The nanobody covers a mostly greasy face of its target, the BppU N-terminal domain-containing protein from Acinetobacter. Strands supply aliphatic and aromatic side chains, and the loops beside them add polar and acidic ones. Nothing here has been measured in a lab: the structures are computed, and each effect is called from how well a structure prediction model rates the interface.

Target sequence: MNNAYIKIGDSFAVPIQFYDTEQDVGMMITNDMNITAQIVNSSNEVIASPSITVYPDQVIDAGFILLEVPASLTRLWKVGTAQLDIKLEIDGNVRHSQNIQFRIERSITQ

Starting nanobody, the first parent sequence: EVQLVESGGGVVQPGGSLRLSCVASRIISSLNTMAWYRQTPGNQRDWLATIDFLDTTRYADSVKGRFTVSRDNAKNTVYLQMNSLRPEDTALYYCRDPLTLYWGQGTLVTVSS

Co-folded model of the target and the binder:
Amino acid sequence: MNNAYIKIGDSFAVPIQFYDTEQDVGMMITNDMNITAQIVNSSNEVIASPSITVYPDQVIDAGFILLEVPASLTRLWKVGTAQLDIKLEIDGNVRHSQNIQFRIERSITQ
Amino acid sequence: EVQLVESGGGVVQPGGSLRLSCVASRIISSLNTMAWYRQTPGNQRDWLATIDFLDTTRYADSVKGRFTVSRDNAKNTVYLQMNSLRPEDTALYYCRDPLTLYWGQGTLVTVSS
């Protein structure tokens, strides 16, 4: 059951694993990889470009990155459905991840 | 502070099954991803499986088809169902919250005849 959501005004912090489905292994992230991401709302308007931190031990945590959006930005979000994907560029070769969908929900405590 | 507690390890014969549990001490964001690792003496920890916040699962080749990761967010618990166990699966098994850099304490699985 997919219960993915974030409350408006919460710090957005989502670990993502790059995974090679043909070899069944996490894809080691190296310095020659350019990784970016965008989040859009249901109207396809960009509402954030998360900062990306590559996990420091890519032998143990192969393929793991952390996407973050500060609470100061998420507090401006509106209730609804959002999507993100991740763009990976290596030596001019570009791939995008599958879309990741989540809900943005109202926070009661201000 | 999040604490992770693994349980369910033990001694089992080849071909047997075990179910490991990992309980988090408090609720963290619904956008959380959890992972399982194992470690044999003299080696670093090896990634085995990941379950992301969409409940999409990924498996290392060595365990694909034999191990299944799942979770129950109401109980802050992640499971690893291990079937068709082999002697080479003998290891200390860890869960990991990749959002933090902390590990659980591990649970020992021994597969021997």

Each design below changes the parent sequence, meaning the best design so far. A design that ranks better becomes the new parent; otherwise the parent stays.

## Design 1: T33D/A35Y/L54I/L99E

Two swaps fall in CDR1. T33 packs on the target's P15 and hydrogen-bonds to its backbone, while A35 has no steady target contact. In CDR2, L54 packs on the target's N2 and I100. In CDR3, L99 packs on the target's A13.

The design ranks far worse than the parent sequence, which stays. The model settles on no trustworthy pose, so there are no new contacts to read. Placing acids at 33 and 99, against greasy target residues, is a plausible cause, though four swaps are mixed here.

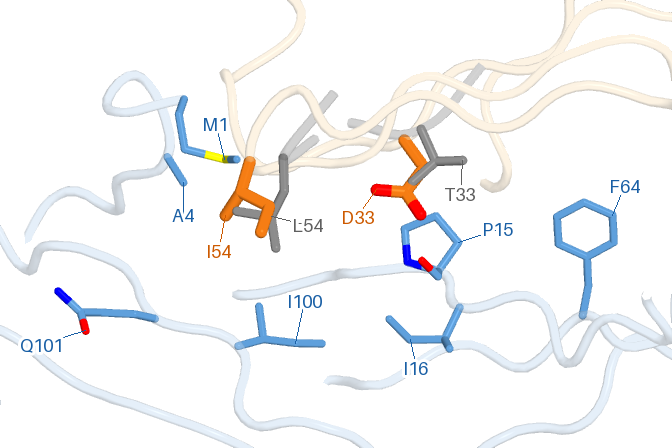
Close-up of T33D and L54I, old side chains gray and new ones orange, with target residues including P15, F64 and I100 in blue. The close-ups each come from a single predicted structure, whose polar contacts are dashed; the discussion ignores those that don't recur across predictions.

## Design 2: S30A/R58P

S30, in CDR1, packs on the target's Y5 and its side chain hydrogen-bonds to that residue's backbone. R58, in CDR2, lays its long side chain on the target's Y19.

This pair is predicted to weaken binding, and the parent sequence is kept. Again the pose is too uncertain to show what replaces the old contacts. Proline is much shorter than arginine, so lost cover over Y19 may contribute. The pair cannot be separated.

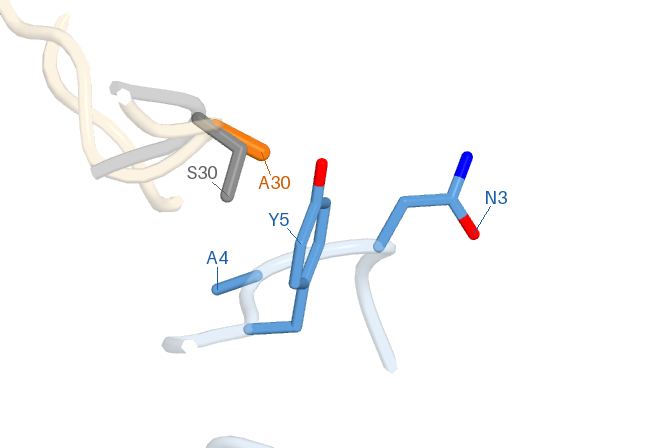
Close-up of S30A, with the target's N3, A4 and Y5.

## Design 3: F53V/R96N/P98V/L99I

F53, in CDR2, packs on the target's A4, V14 and I100. The other three swaps are in CDR3: R96 forms a salt bridge with the target's D61, P98 packs on P15, Y55 and F64 and makes a backbone hydrogen bond to Y55, and L99 packs on A13.

Predicted binding drops by a large margin, so the parent sequence does not change. No reliable placement comes out of the model. Asparagine has no charge to offer the target's D61, which may be part of the loss, but the other three swaps could matter as much.

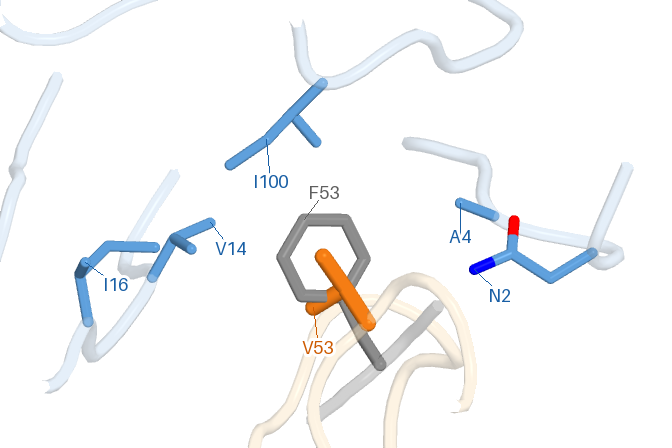
Close-up of F53V, with target residues including A4, V14 and I100.

## Design 4: L31A/T50I

L31, in CDR1, packs on four target residues: Y5, I6, F12 and V14. T50, in CDR2, hydrogen-bonds to the target's Q17.

The design ranks worse and is set aside. Its contacts cannot be read with confidence. Alanine is far smaller than leucine and would cover less of the greasy patch around F12, a likely but unproven reason, since T50I came with it.

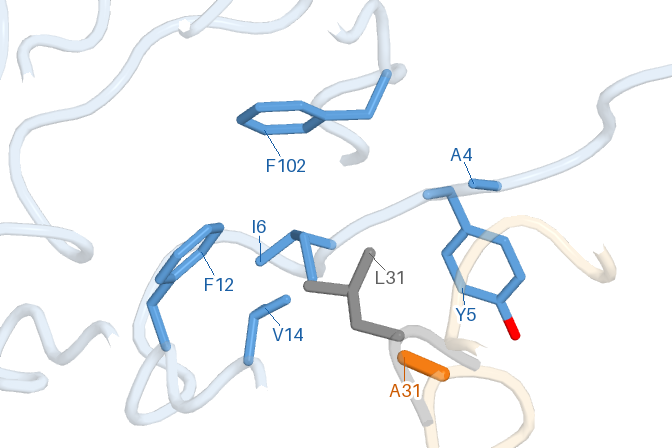
Close-up of L31A, with target residues including Y5, I6, F12 and V14.

## Design 5: L31W/T33I/R58K/P98K

The parent sequence is still the starting nanobody. L31 packs on the target's Y5, I6, F12 and V14; T33 packs on P15 and hydrogen-bonds to its backbone; R58 packs on Y19; and P98 packs on P15, Y55 and F64, with a backbone hydrogen bond to Y55.

Together the swaps are predicted to strengthen binding by a large margin, and this design becomes the parent sequence. W31 now packs on the target's A4, Y5, F12, V14 and F102, and its side chain hydrogen-bonds to the backbone of Y5. I33 packs on P15 and F64, and K58 stays on Y19. K98 keeps the backbone bond to Y55, packs on F64 and adds a salt bridge with the target's D61. Some polar contacts go, including T50's hydrogen bond to Q17. A broad aromatic on a greasy patch and a new positive charge by an acid both suit this surface, but the four swaps share the credit.

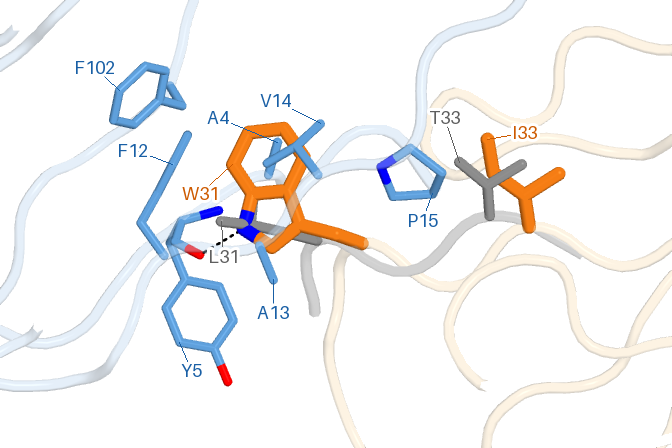
Close-up of L31W and T33I, with target residues including Y5, F12, P15 and F102.

## Design 6: S30V/I33V

Both swaps are in CDR1. S30 packs on the target's Y5 and hydrogen-bonds to its backbone. I33 packs on P15 and F64.

The design ranks better and is carried forward as the new parent sequence. V30 still packs on Y5 but gives up the hydrogen bond, V33 keeps both of its contacts, and F53 now also packs on the target's I16. Valine is greasier than serine, which may suit the ring of Y5; otherwise the contacts explain little of the gain, and neither swap can be credited alone.

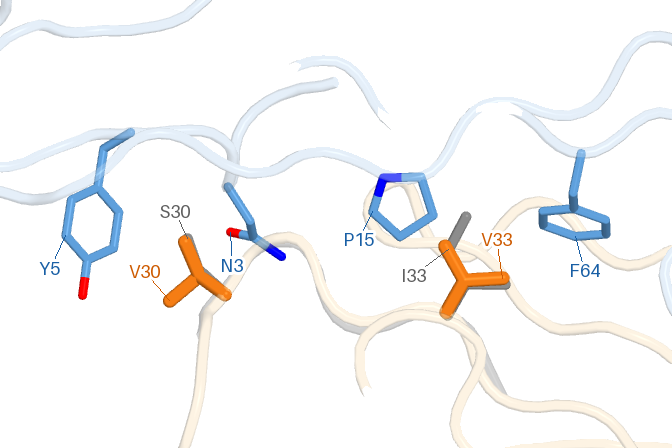
Close-up of S30V and I33V, with the target's N3, Y5, P15 and F64.

## Design 7: F53L/D55S/K98Y/L101G

In CDR2, F53 packs on the target's V14, I16 and I100, while D55 has no steady contact. In CDR3, K98 bridges to D61, packs on F64 and makes its backbone bond to Y55, and L101 packs on Y55.

The prediction is much weaker binding, and the parent sequence stands. The model cannot place this version with confidence. Tyrosine lacks the positive charge that lysine holds near the target's D61, one probable cost among four swaps.

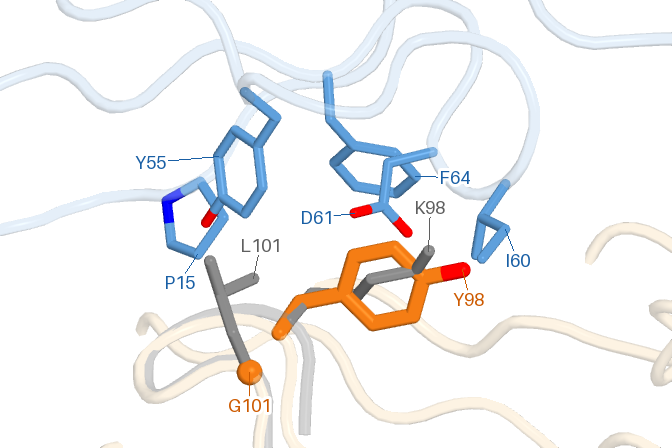
Close-up of K98Y and L101G, with target residues including Y55, D61 and F64.

## Design 8: W31L/L101G

W31 packs on the target's A4, Y5, F12, V14 and F102 and hydrogen-bonds to the backbone of Y5. L101 packs on Y55.

Far worse is the ranking here, and the parent sequence remains. L31 holds on to A4, F12 and V14 but loses Y5 and F102, along with the hydrogen bond. G101 has no steady contact, and framework W47 comes off the target's Y19. Both new residues are smaller, so lost greasy cover is the likely reason; how much each contributes is open.

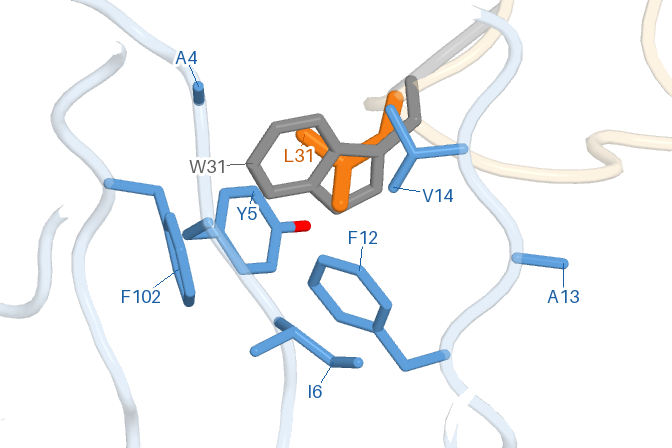
Close-up of W31L, with target residues including Y5, F12, V14 and F102.

## Design 9: V33Y/T50N/F53I/R96F

V33 packs on the target's P15 and F64, and T50 only grazes F64. F53 packs on V14, I16 and I100. R96 packs on I60 and forms a salt bridge with D61.

This combination is predicted to weaken binding greatly, leaving the parent sequence in place. Y33 and N50 both gain hydrogen bonds to the target's Q17, yet I53 makes only light contact with its neighbors and F96 merely brushes D61. W47 and W103 also lose their packing, on Y19 and I60. Phenylalanine cannot replace arginine's charge, which may outweigh the new polar contacts.

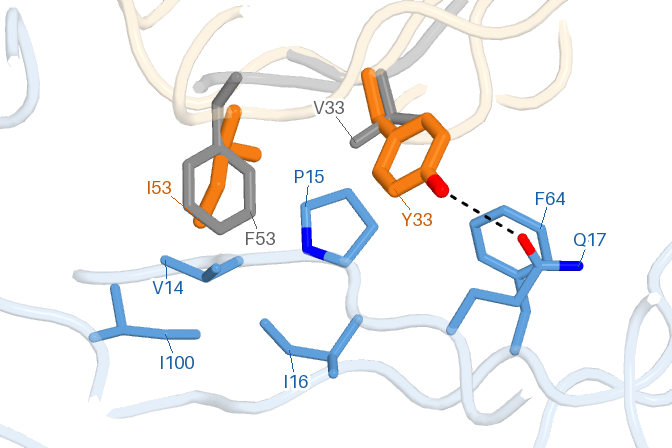
Close-up of V33Y and F53I, with target residues including P15, Q17, F64 and I100.

## Design 10: V30T/D55L/K98F/L99S

V30 packs on the target's Y5, and D55 has no steady contact. K98 bridges to D61, packs on F64 and bonds through its backbone to Y55. L99 packs on A13 and P15.

The design ranks far below the parent sequence, which is retained. T30 stays on Y5 and L55 still finds no steady contact. F98 packs on the target's P15, Y55, D61 and F64 and keeps the backbone bond, but S99 has only a faint touch on P15. Hydrogen bonds from Y37 to D61 and from T50 to Q17 return without rescuing the result. Small, polar serine suits the greasy spot under L99 poorly, which is one likely factor.

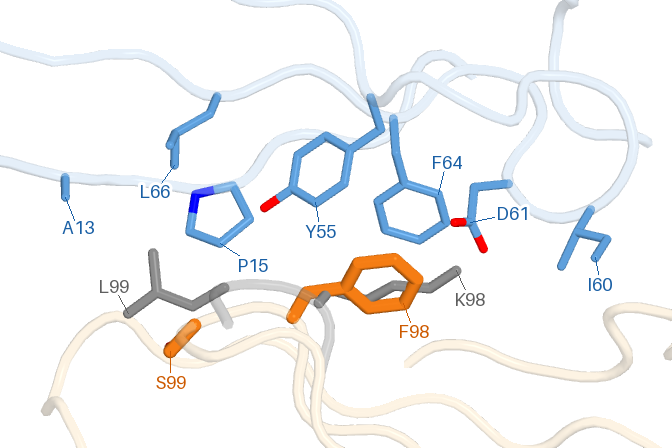
Close-up of K98F and L99S, with target residues including A13, P15, D61 and F64.

## Design 11: V33I/L99F

V33 packs on the target's P15 and F64; L99 packs on A13 and P15.

Predicted binding weakens, and the swaps are not kept. I33 holds the same two residues, F99 keeps A13 but loses P15, and F53 no longer packs on I16. The bulkier ring at 99 may fit less well than leucine, but the contacts give only a partial explanation.

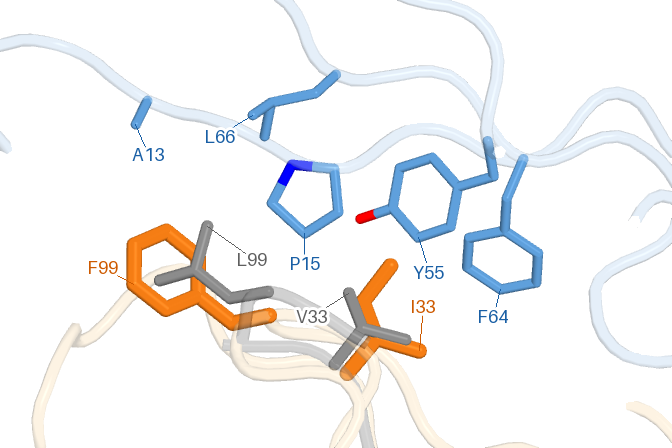
Close-up of V33I and L99F, with target residues including A13, P15 and F64.

## Design 12: F53V/D55N/R96H/L101K

F53 packs on the target's V14, I16 and I100, and D55 touches nothing steadily. R96 packs on I60 and bridges to D61. L101 packs on Y55.

The model expects far weaker binding, so the parent sequence carries on. V53 just reaches I100, and H96 has only slight contact with D61. N55 remains without steady contact, while K101 stays on Y55. New contacts appear nearby, among them a hydrogen bond from K58 to the backbone of Q17. Valine is too small to cover what phenylalanine covers, a probable share of the loss.

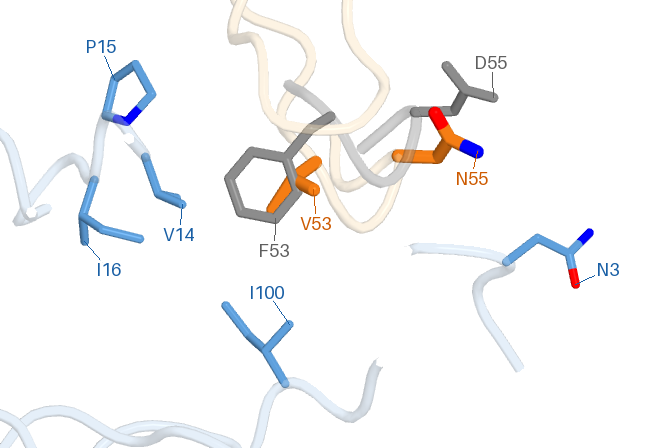
Close-up of F53V and D55N, with target residues including V14, I16 and I100.

## Design 13: L54F/K98L

L54 has no steady target contact in the parent sequence. K98 makes its salt bridge with D61, its packing on F64 and its backbone bond to Y55.

The pair ranks far worse and is dropped. F54 gains packing on the target's I100, and L98 keeps the backbone bond while packing on Y55, D61 and F64. The salt bridge is gone, and W47 and R96 lose their packing on Y19 and I60. Leucine brings grease but no charge to D61, the likeliest reason, although L54F is not ruled out.

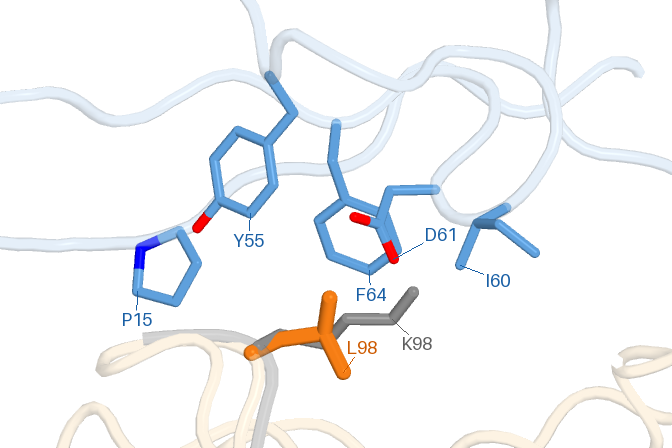
Close-up of K98L, with target residues including Y55, D61 and F64.

## Design 14: D55E/Y59R

Both swaps are in CDR2. D55 has no steady target contact, and Y59 only skims the target's Y19 and D24.

The outcome is level: the design ranks about the same, and the parent sequence is kept. E55 still lacks a steady contact, R59 touches Y19 and D24 as lightly as before, and framework K64 adds packing to its salt bridge with D24. With so little contact at either position, little was there to lose.

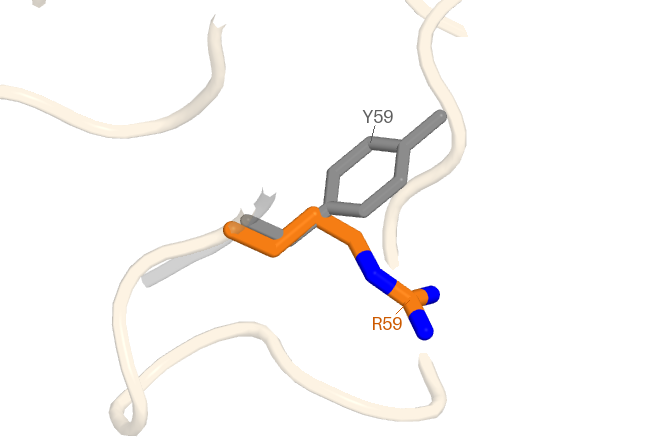
Close-up of Y59R, where no target residue is close enough to be drawn.

## Design 15: K58I/K98F

K58 packs on the target's Y19. K98 bridges to D61, packs on F64 and holds Y55 through its backbone.

The swaps are predicted to weaken binding, and the parent sequence is unchanged. I58 packs on Q17 as well as Y19, and F98 packs on P15, Y55, D61 and F64 with the backbone bond intact. Contact is broader, yet the lysine's salt bridge is missing, which probably counts against the design.

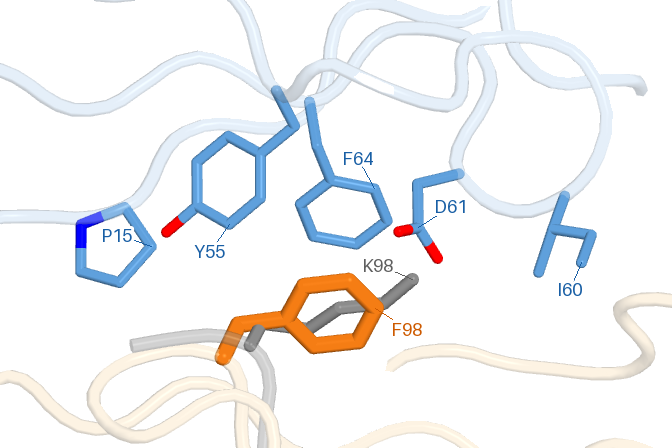
Close-up of K98F, with target residues including P15, Y55, D61 and F64.

## Design 16: F53L/K58F/Y59H/K98L

F53 packs on the target's V14, I16 and I100, K58 packs on Y19, and Y59 lightly meets Y19 and D24. K98 has its usual bridge to D61, packing on F64 and backbone bond to Y55.

This design ranks far worse than the parent sequence. L53 loses I16, F58 stays on Y19, and H59 gains a backbone hydrogen bond to Y19. L98 packs on P15, Y55 and F64 and keeps its backbone bond, but not the salt bridge. Lost charge at 98 again fits the result, with three other swaps alongside.

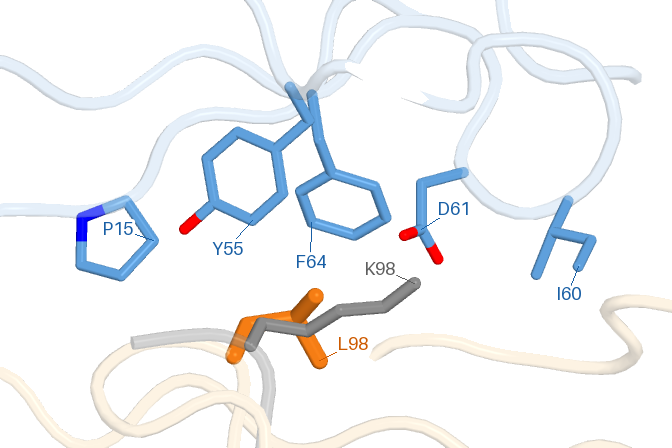
Close-up of K98L, with target residues including P15, Y55, D61 and F64.

## What this target wants

The best design overall is the one from S30V/I33V, still the parent sequence. Against the starting nanobody it carries S30V, L31W, T33V, R58K and P98K, and it ranks far better.

Best design: EVQLVESGGGVVQPGGSLRLSCVASRIISVWNVMAWYRQTPGNQRDWLATIDFLDTTKYADSVKGRFTVSRDNAKNTVYLQMNSLRPEDTALYYCRDKLTLYWGQGTLVTVSS

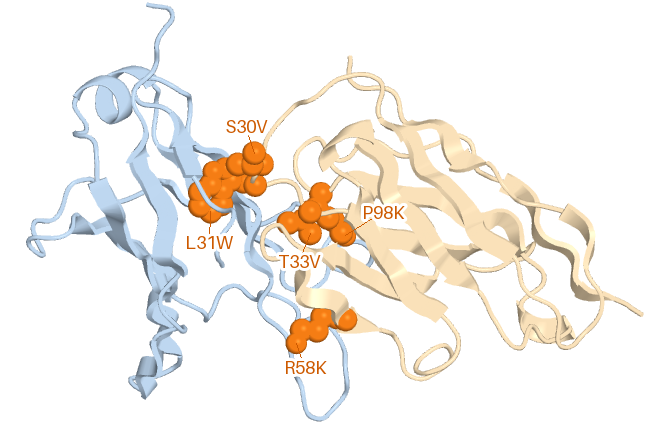
The whole final complex, target pale blue and binder pale orange, with the side chains that differ from the start as orange spheres.

The predictions favor a greasy center with positive charge at one edge. At 31, they favor a broad aromatic: tryptophan covers the patch around the target's Y5, F12 and F102, and designs with leucine or alanine there rank lower. At 53, phenylalanine serves V14, I16 and I100; every design that trims it to valine, leucine or isoleucine ranks far worse, always with other swaps present. Leucine is the best choice seen at 99 and 101, near A13, P15 and Y55. At 33, a compact greasy residue suits P15 and F64; valine and isoleucine are close, while aspartate and tyrosine appear only in designs that fall far behind.

The target's D61 calls for positive charge. Lysine at 98 and arginine at 96 both reach it, and no design that replaces either one in the improved parent sequence ranks better, even when greasy contact grows. At 58, a long basic side chain over Y19 is favored, with less certainty. Positions 55 and 59 look tolerant of the one mild pair tried alone.

What to avoid, then, is acid or small polar groups against the greasy center, shrinking the large side chains at 31 and 53, and trading away the charges facing D61. Most swaps were tested in company, so these are leanings of the model, and actual binding remains unknown.